# Reshaping a minibinder against a bacterial sulfurtransferase

The target is a bacterial rhodanese-related sulfurtransferase.

Target sequence: MDILIWLENWFLQNCDNDWEHSYGLRIATLDNPGWSVEISLNETNLEEKEYPKTIIERSNNDWIHCFVEENTFKGYGGPNNLREILEIFKNWASIHA

Starting binder: MVRYRLLAVVVRFADGSAVVLSLEEFLRDPEVIAVFREEMGEEAARQLQAAGSTYFYSPDGSIRGGALRAPVGPDRRVTFIIRRVQ

A model of the two together, with the target as the first chain:
């Protein structure tokens, strides 16, 4: 399944006319360059699940830091790592589906 | 004046292991906060320490955001992940 279609479906599954008014997800750029992905886990089935952190540094522009903090999946990475960050989230969410 | 958010502080050790520091853990590590001060400036460090907050300001926007990496003594490396915010 395409990662964007999967993410859209995951988001929609959590929409109940209440959750999406307070929570959601944010994808933004970092200046150096890179990506910031923040996905709210509140009131989702992932809220109480452990995520073992992922820290990968292959080069200055190829790196991924993923961890959970404050009920939020936080993924940061280099300019070409956006898909990889989203795949990490998908794989974790799929283990607990 | 330009506003920034400190998104993460990640410390790697010589053995390849890593920890993600909470804001409190970061602010209590004098070697890591000193590196932050060197990289971002005295005023940025002062604001984080005084407010206990992840937000700080730069008067002229001279701080480059993103992943900023530096050694911490002989045995550790830190990554600060920083984003400009509106």
């Amino acid at each position: 399944m395409d990662i964007l279609i999967w993410l859209e479906n995951w988001f929609l599954q959590n929409c109940d006319n209440d959750w999406e008014h307070s929570y959601g997800l944010r994808i933004a750029t970092l200046d150096n360059p890179g990506w910031s992905v923040e996905i709210s886990l509140n009131e989702t089935n992932l809220e109480e699940k452990e995520y073992p952190k992922t820290i990968i540094e292959r080069s200055n522009n190829d790196w991924i830091h993923c961890f959970v903090e404050e009920n939020t999946f936080k993924g940061y990475g280099g300019p070409n790592n956006l898909r990889e960050i989203l795949e990490i989230f998908k794989n974790w969410a799929s283990i607990h589906a | 004046m330009v506003r920034y958010r400190l998104l993460a502080v990640v410390v790697r050790f010589a053995d390849g292991s890593a920890v993600v520091l909470s804001l409190e853990e970061f602010l209590r590590d004098p070697e890591v906060i000193a590196v932050f001060r060197e990289e971002m400036g005295e005023e940025a460090a002062r604001q984080l320490q005084a407010a206990g907050s992840t937000y700080f300001y730069s008067p002229d926007g001279s701080i480059r955001g993103g992943a900023l990496r530096a050694p911490v003594g002989p045995d550790r490396r830190v990554t600060f992940i920083i984003r400009r915010v509106q």

Every structure and change in binding described here is predicted, and none is measured.

## The binder's strands, from target K53 to D31

What happens with the binder swaps V19E and G66R? V19, on strand 2, grazes target K53, while G66, on strand 4, brushes target L30, D31 and N32.

Result: The mutant scores far above the starting design and becomes the incumbent, the design on which further swaps are made. Neither new residue holds a lasting contact. Elsewhere, binder Y4, R12 and R69 settle against target D31, I55 and E57 respectively, while binder A67 loses target N32 and W63. These changes do not clearly explain the gain.

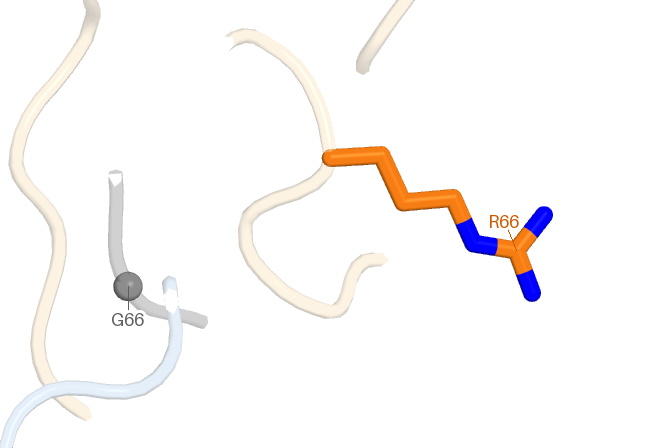
G66R with the old binder laid onto the new pose, old side chain gray and new orange; target residues, blue in close-ups, are too distant to appear. Throughout, dashed lines are the polar contacts of just the one model drawn; some don't hold up in repeat predictions, and the text doesn't count them.

How do the aromatic swaps V20F and F80Y fare? V20 rests against target F67, and F80, on strand 5, has a backbone hydrogen bond with target N32.

Result: This pair scores below the incumbent and is dropped. F20 reaches target K53, I55, H65 and F67, and Y80 keeps the bond, but the packing just gained by binder Y4, R12 and R69 disappears. The larger ring at position 20 may make its contacts at the expense of the fit elsewhere.

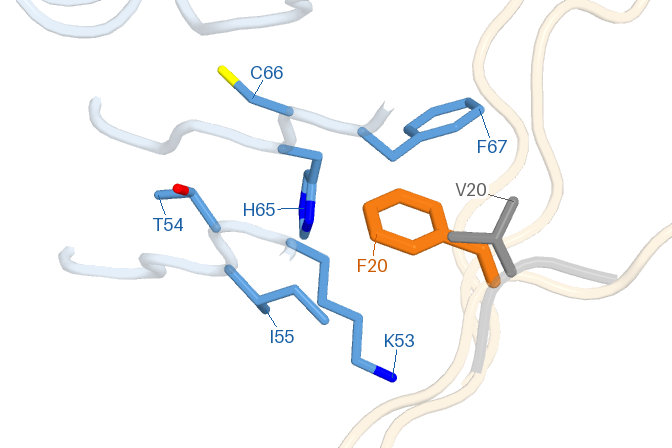
V20F among target K53, I55, H65 and F67.

What about V10L, A18E and L68T together? V10 on strand 1 meets target H65, A18 on strand 2 meets target I55, and L68 on strand 4 lies against target N32, N60 and W63.

Result: The mutant scores far below the incumbent, and the binder cannot be placed reliably. Crowding by leucine or a charge beside nonpolar target I55 could be responsible, but the swaps cannot be separated.

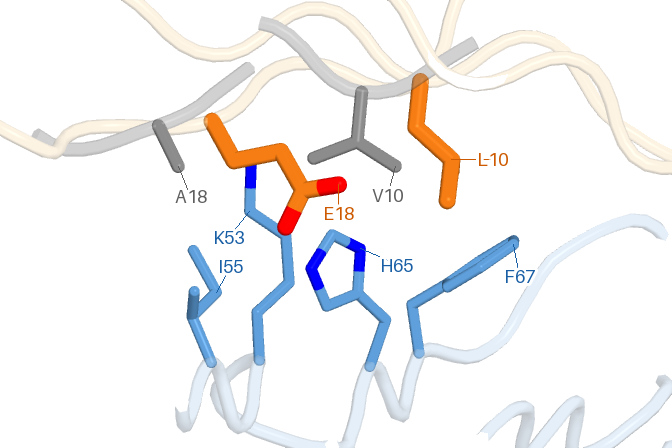
A18E and V10L near target K53, I55, H65 and F67.

## Around target E57, W63 and Y76

What follows from R12H, L68V and R83E? R12, on strand 1, lies along target I55 and forms a salt bridge with target E57. L68 touches target N32, N60 and W63, and R83, on strand 5, skims target A28 through D31.

Result: Scoring far below the incumbent, this set is discarded. E83 gains a salt bridge with target R26, but H12 merely touches target E57, V68 makes no lasting contact, and binder R84 loses a backbone hydrogen bond with target D31. An attractive new charge pair evidently need not improve the whole interface.

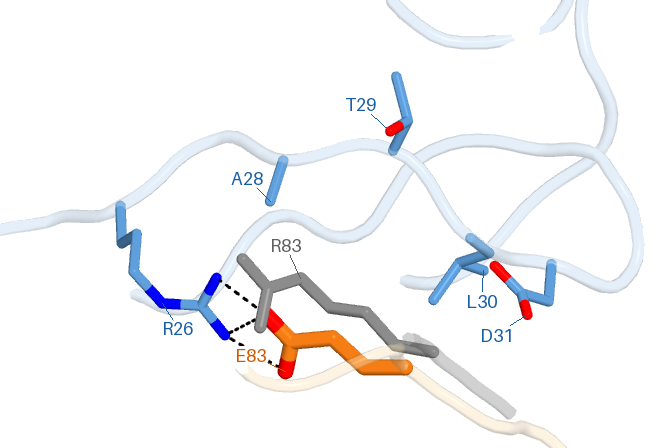
R83E beside target R26 and A28 through D31.

Suppose the side chains shrink, with L68A, R69N and T79G? L68 lies against target N32, N60 and W63, its neighbor R69 forms a salt bridge with target E57, and T79, on strand 5, grazes target E57 and H65.

Result: The mutant scores below the incumbent. A68 still reaches target W63 and N69 touches target E57, while G79 has no stable partner. Neither position 69 nor binder R12 now bridges to target E57, and leaving that acid unpaired is a plausible cost.

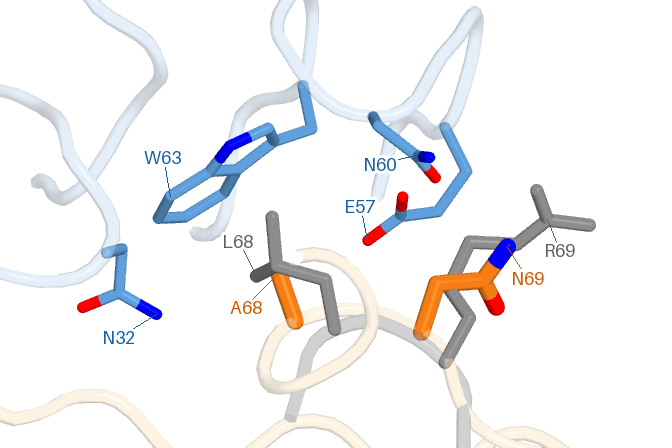
L68A and R69N with target N32, E57, N60 and W63.

Where do L7S, L68V and I82V lead? L7, on strand 1, leans on target Y76, and L68 on target N32, N60 and W63. I82, on strand 5, touches target D31 and has backbone hydrogen bonds with target D31 and N32.

Result: This mutant scores far above the incumbent and replaces it, so all three swaps carry forward. The binder shifts, S7 makes a backbone hydrogen bond with target K74, and both valines lack lasting contacts. Binder A8 gains target Y76, and binder R5 pairs with target E70, though near the like charge of target K74. Some contacts go, including binder F80's bond with target N32. Smaller side chains may allow a better seating, but no single swap can take the credit.

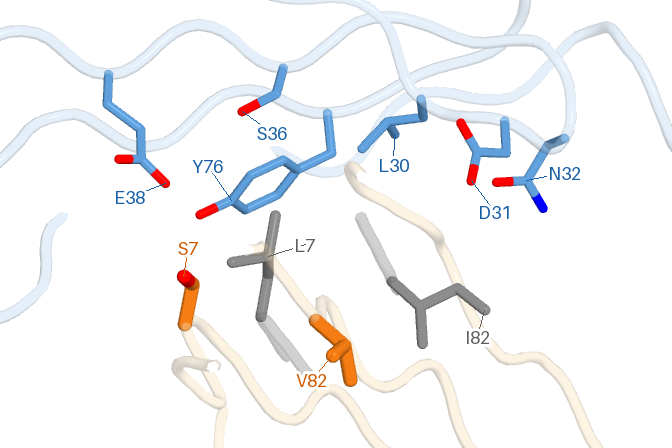
L7S and I82V with target L30, D31, N32, E38 and Y76.

## The outlying helix and the edge at target D31

What do A45V and Q49E do? Both positions lie on binder helix 3, with no regular partner on the target.

Result: Together they score below the incumbent, which stays. Neither new residue engages the target, so contacts do not explain the drop.

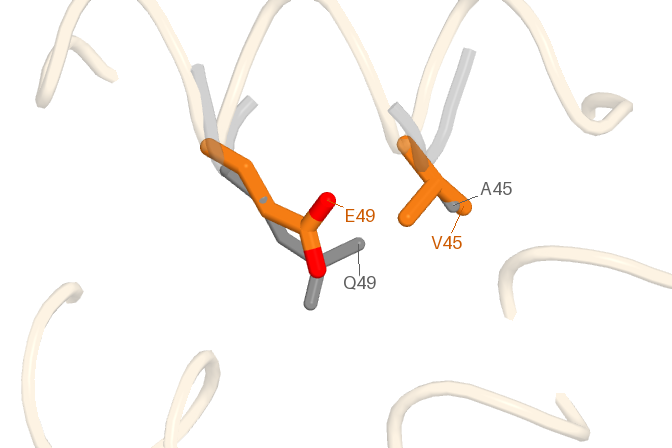
A45V and Q49E, with no target residue near enough to draw.

And Y55V, G65T and V82I? Y55, on strand 3, and V82 hold no lasting contact, while G65, on strand 4, hydrogen-bonds backbone to backbone with target D31.

Result: The combination scores below the incumbent. T65 keeps the bond and adds contact with target L30, while V55 and I82 stay unengaged. Binder R5 loses target E70 and binder A8 loses target Y76, suggesting that the new seating is partly undone.

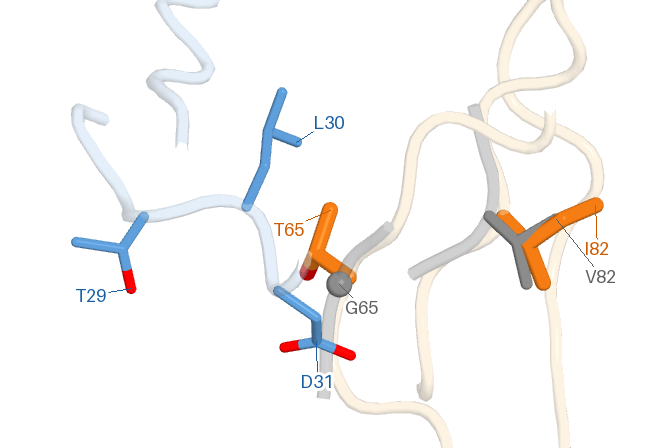
G65T and V82I near target T29, L30 and D31.

How does the interface respond to G65K and I81W? G65 has its backbone bond with target D31, and I81, on strand 5, sits against target Y76.

Result: The mutant scores far below the incumbent, with no dependable bound arrangement. Both swaps add bulk, which may keep the binder's strands from approaching the target.

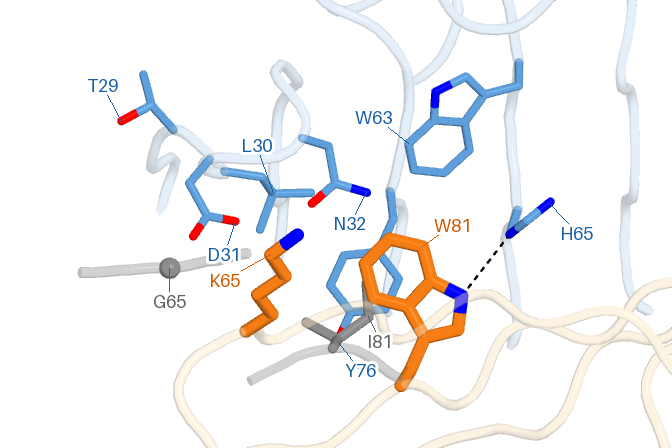
I81W and G65K with target D31, N32, W63, H65 and Y76.

## Strand 1 and the surface around target F67

What comes of replacing two arginines, with R5E and R12S? R5 bridges to target E70 near the positive target K74, and R12 lies along target I55 and bridges to target E57.

Result: It scores about level with the incumbent, which is retained. E5 has no stable contact and S12 only brushes target H65. These salt bridges may be worth little on balance, as is common where water competes for charged groups, although opposing effects could also cancel.

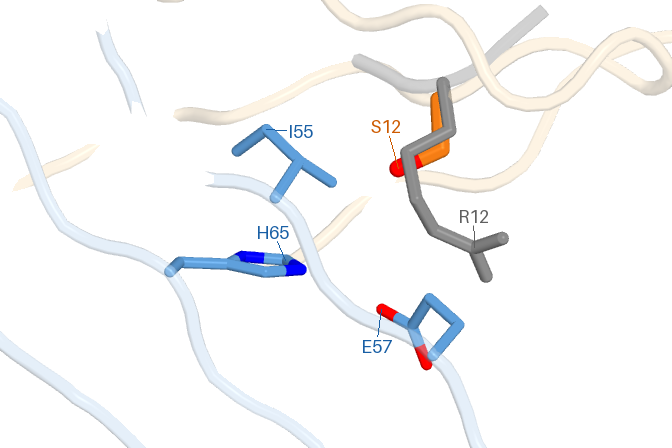
R12S near target I55, E57 and H65.

What of A8E, R12H and A18W? A8 nestles against target F67 and Y76, and R12 meets target I55 and E57. A18 touches target I55 and has a backbone hydrogen bond with target K53.

Result: These swaps score far below the incumbent. E8 keeps only target F67, H12 touches target E57 without a salt bridge, and W18 rests on target I55. Binder V10 and V20 trade target F67 for target I55 and K53, and binder S7 loses its bond with target K74. A carboxylate is costly to bury against aromatic rings, so E8 is a likely contributor, though the bulky W18 may matter too.

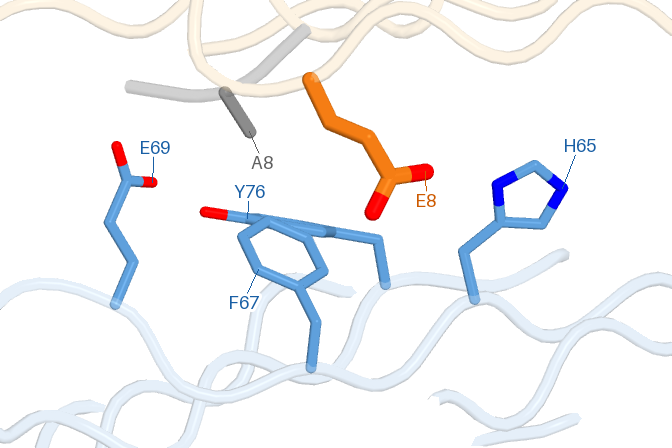
A8E among target H65, F67, E69 and Y76.

What if the replacements are nonpolar, R5F and A8M? R5 pairs with target E70, and A8 touches target F67 and Y76.

Result: The pair scores far below the incumbent and yields no trustworthy complex. An earlier mutant gives up R5 at no clear cost, so suspicion falls on limited room at position 8, though phenylalanine could bring its own penalty.

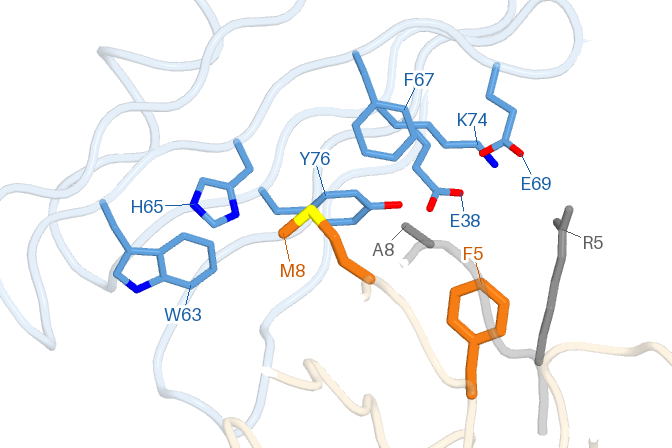
A8M and R5F with target E38, F67, E69, K74 and Y76.

How about V10H and V20R? Both valines touch target F67, and V10 also meets target H65.

Result: This mutant scores far below the incumbent, and its placement is uncertain. Larger, more polar side chains probably suit this aromatic surface less well than compact valines do.

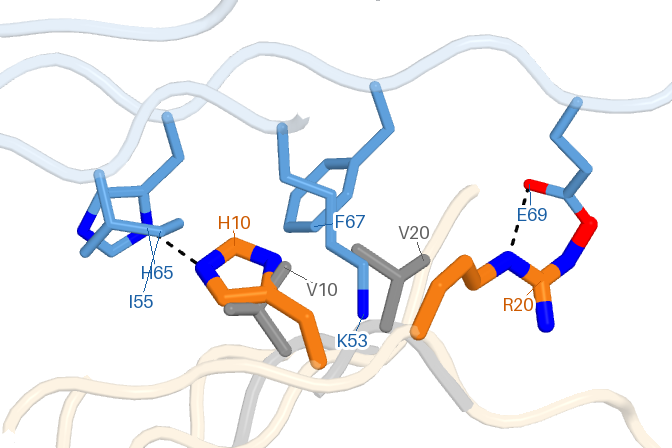
V20R and V10H near target K53, I55, H65, F67 and E69.

## Strands 3 to 5 and their neighbors

What is the effect of R12L with T79W? R12 contacts target I55 and E57, while T79 sits against target H65.

Result: The mutant scores far below the incumbent. L12 only skims its former partners, while W79 hydrogen-bonds to target E57 and spreads over target W63 and H65. Binder R77 gains a salt bridge with target E57, but binder R69 loses both that acid and target W63. The tryptophan may be displacing a more useful neighbor.

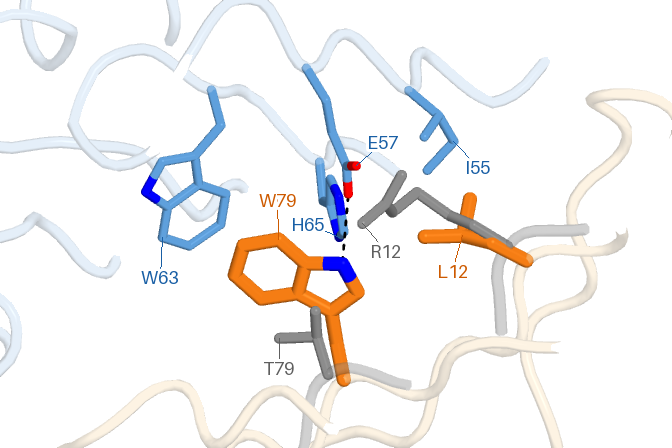
T79W and R12L with target I55, E57, W63 and H65.

What changes with E19D and G65R? E19 grazes target K53, and G65 shares its backbone bond with target D31.

Result: Scoring far below the incumbent, the mutant also sits differently. D19 has no lasting contact, and R65 only brushes target D31, without the backbone bond. Binder R66 loses the salt bridge it makes with target D31 in the incumbent, and binder A67 loses target N32 and W63. A long side chain at position 65 may pry this stretch of strand 4 away.

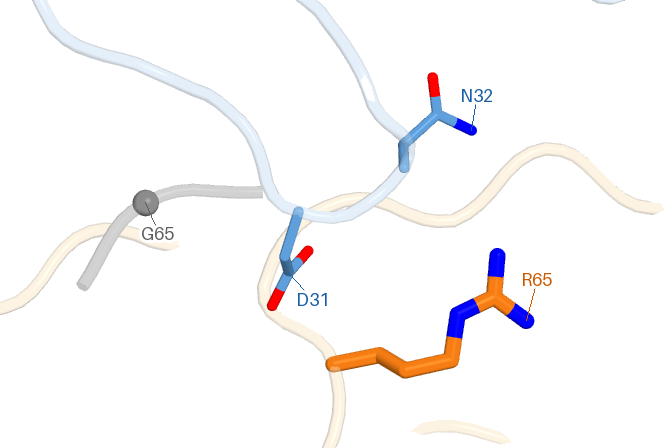
G65R near target D31 and N32, with the old binder laid onto the new pose.

Where do R12V, A14S and G65S land? R12 meets target I55 and E57, A14 lies in a loop without a regular partner, and G65 bonds to the backbone of target D31.

Result: They score roughly even with the incumbent and are not adopted. V12 grazes target I55, E57 and H65, S14 stays unengaged, and S65 keeps the backbone pairing while adding a hydrogen bond with target D31. Serine seems small enough to fit here, and binder R12 again looks dispensable.

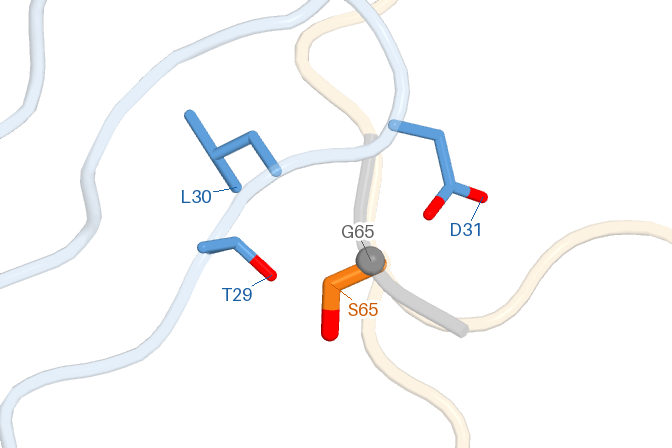
G65S beside target T29, L30 and D31.

What happens when Y55E and P74E add two acids? Neither Y55, on strand 3, nor P74, in a loop, steadily touches the target.

Result: The pair scores far below the incumbent. Neither glutamate engages the target, yet the binder shifts. Binder R5 and S7 lose target E70 and K74, while binder S7, F80 and I81 find target Y76, N32 and L30 respectively. The cause may be indirect, through the binder's fold or overall charge.

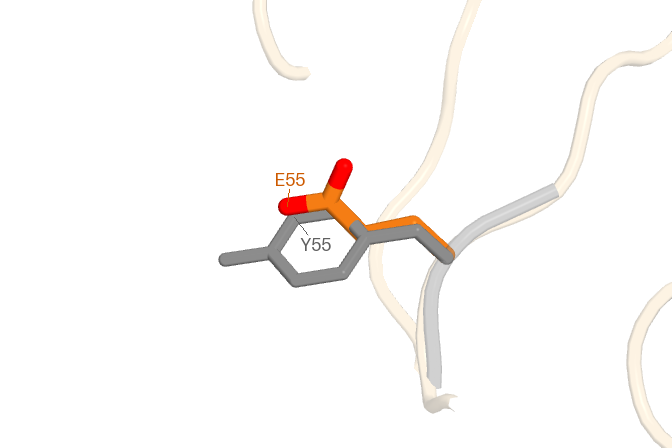
Y55E with the old binder laid onto the new pose and no target residue within drawing range.

How do the tyrosines of S7Y and G65Y fare? S7 has a backbone hydrogen bond with target K74, and G65 has one with target D31.

Result: This mutant scores far below the incumbent, and no reliable placement emerges. Backbone bonds need a close approach, which a large ring at either position could obstruct.

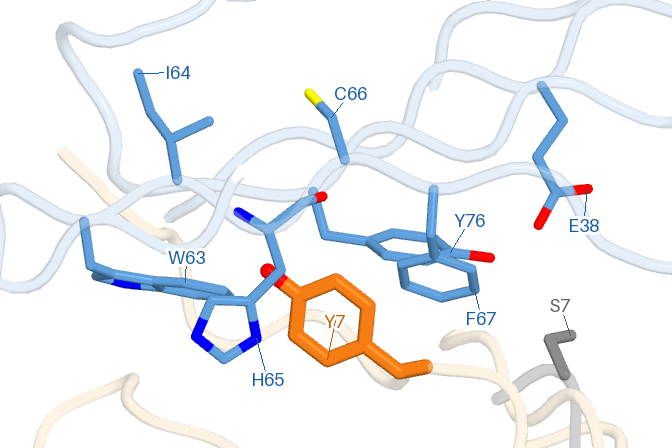
S7Y near target E38, W63, H65, F67 and Y76, with the mutant laid onto the earlier design's pose.

## The whole interface

The best design carries L7S, V19E, G66R, L68V and I82V. It scores far above the start, and its interface is predicted with confidence.

Final binder: MVRYRLSAVVVRFADGSAEVLSLEEFLRDPEVIAVFREEMGEEAARQLQAAGSTYFYSPDGSIRGRAVRAPVGPDRRVTFIVRRVQ

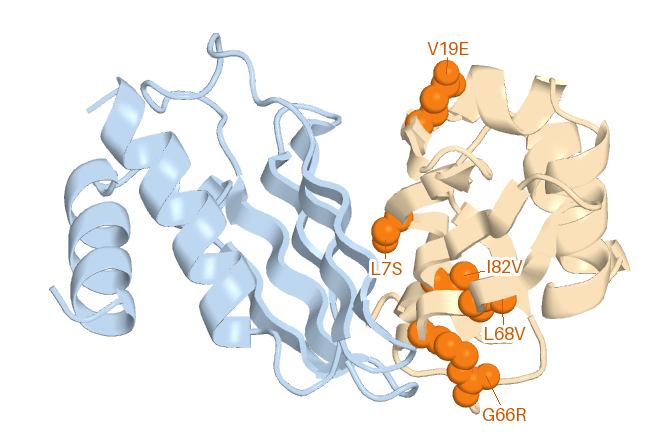
The final complex, target pale blue and binder pale orange, with side chains that differ from the start as orange spheres.

What does this target want from a binder? Because the swaps come in groups, preferences at single positions are inferences. The predictions favor compact, mostly nonpolar side chains across target I55, W63, H65, F67 and Y76, supplied by binder A8, V10, A18, V20, A67, T79 and I81. They also favor small residues where backbone hydrogen bonds form: serine at binder position 7 by target K74, and glycine or serine at position 65 by target D31.

Around that center, the favored design pairs binder R66 with target D31 and binder R69 with target E57 and W63, whereas binder R5 and R12 appear replaceable. The predictions argue against bulk or charge at binder positions 8, 10, 18 and 20, and against large side chains at 7, 65, 79 and 81, even when they add contacts. They also favor leaving binder Y55 in place, although it has no lasting contact with the target.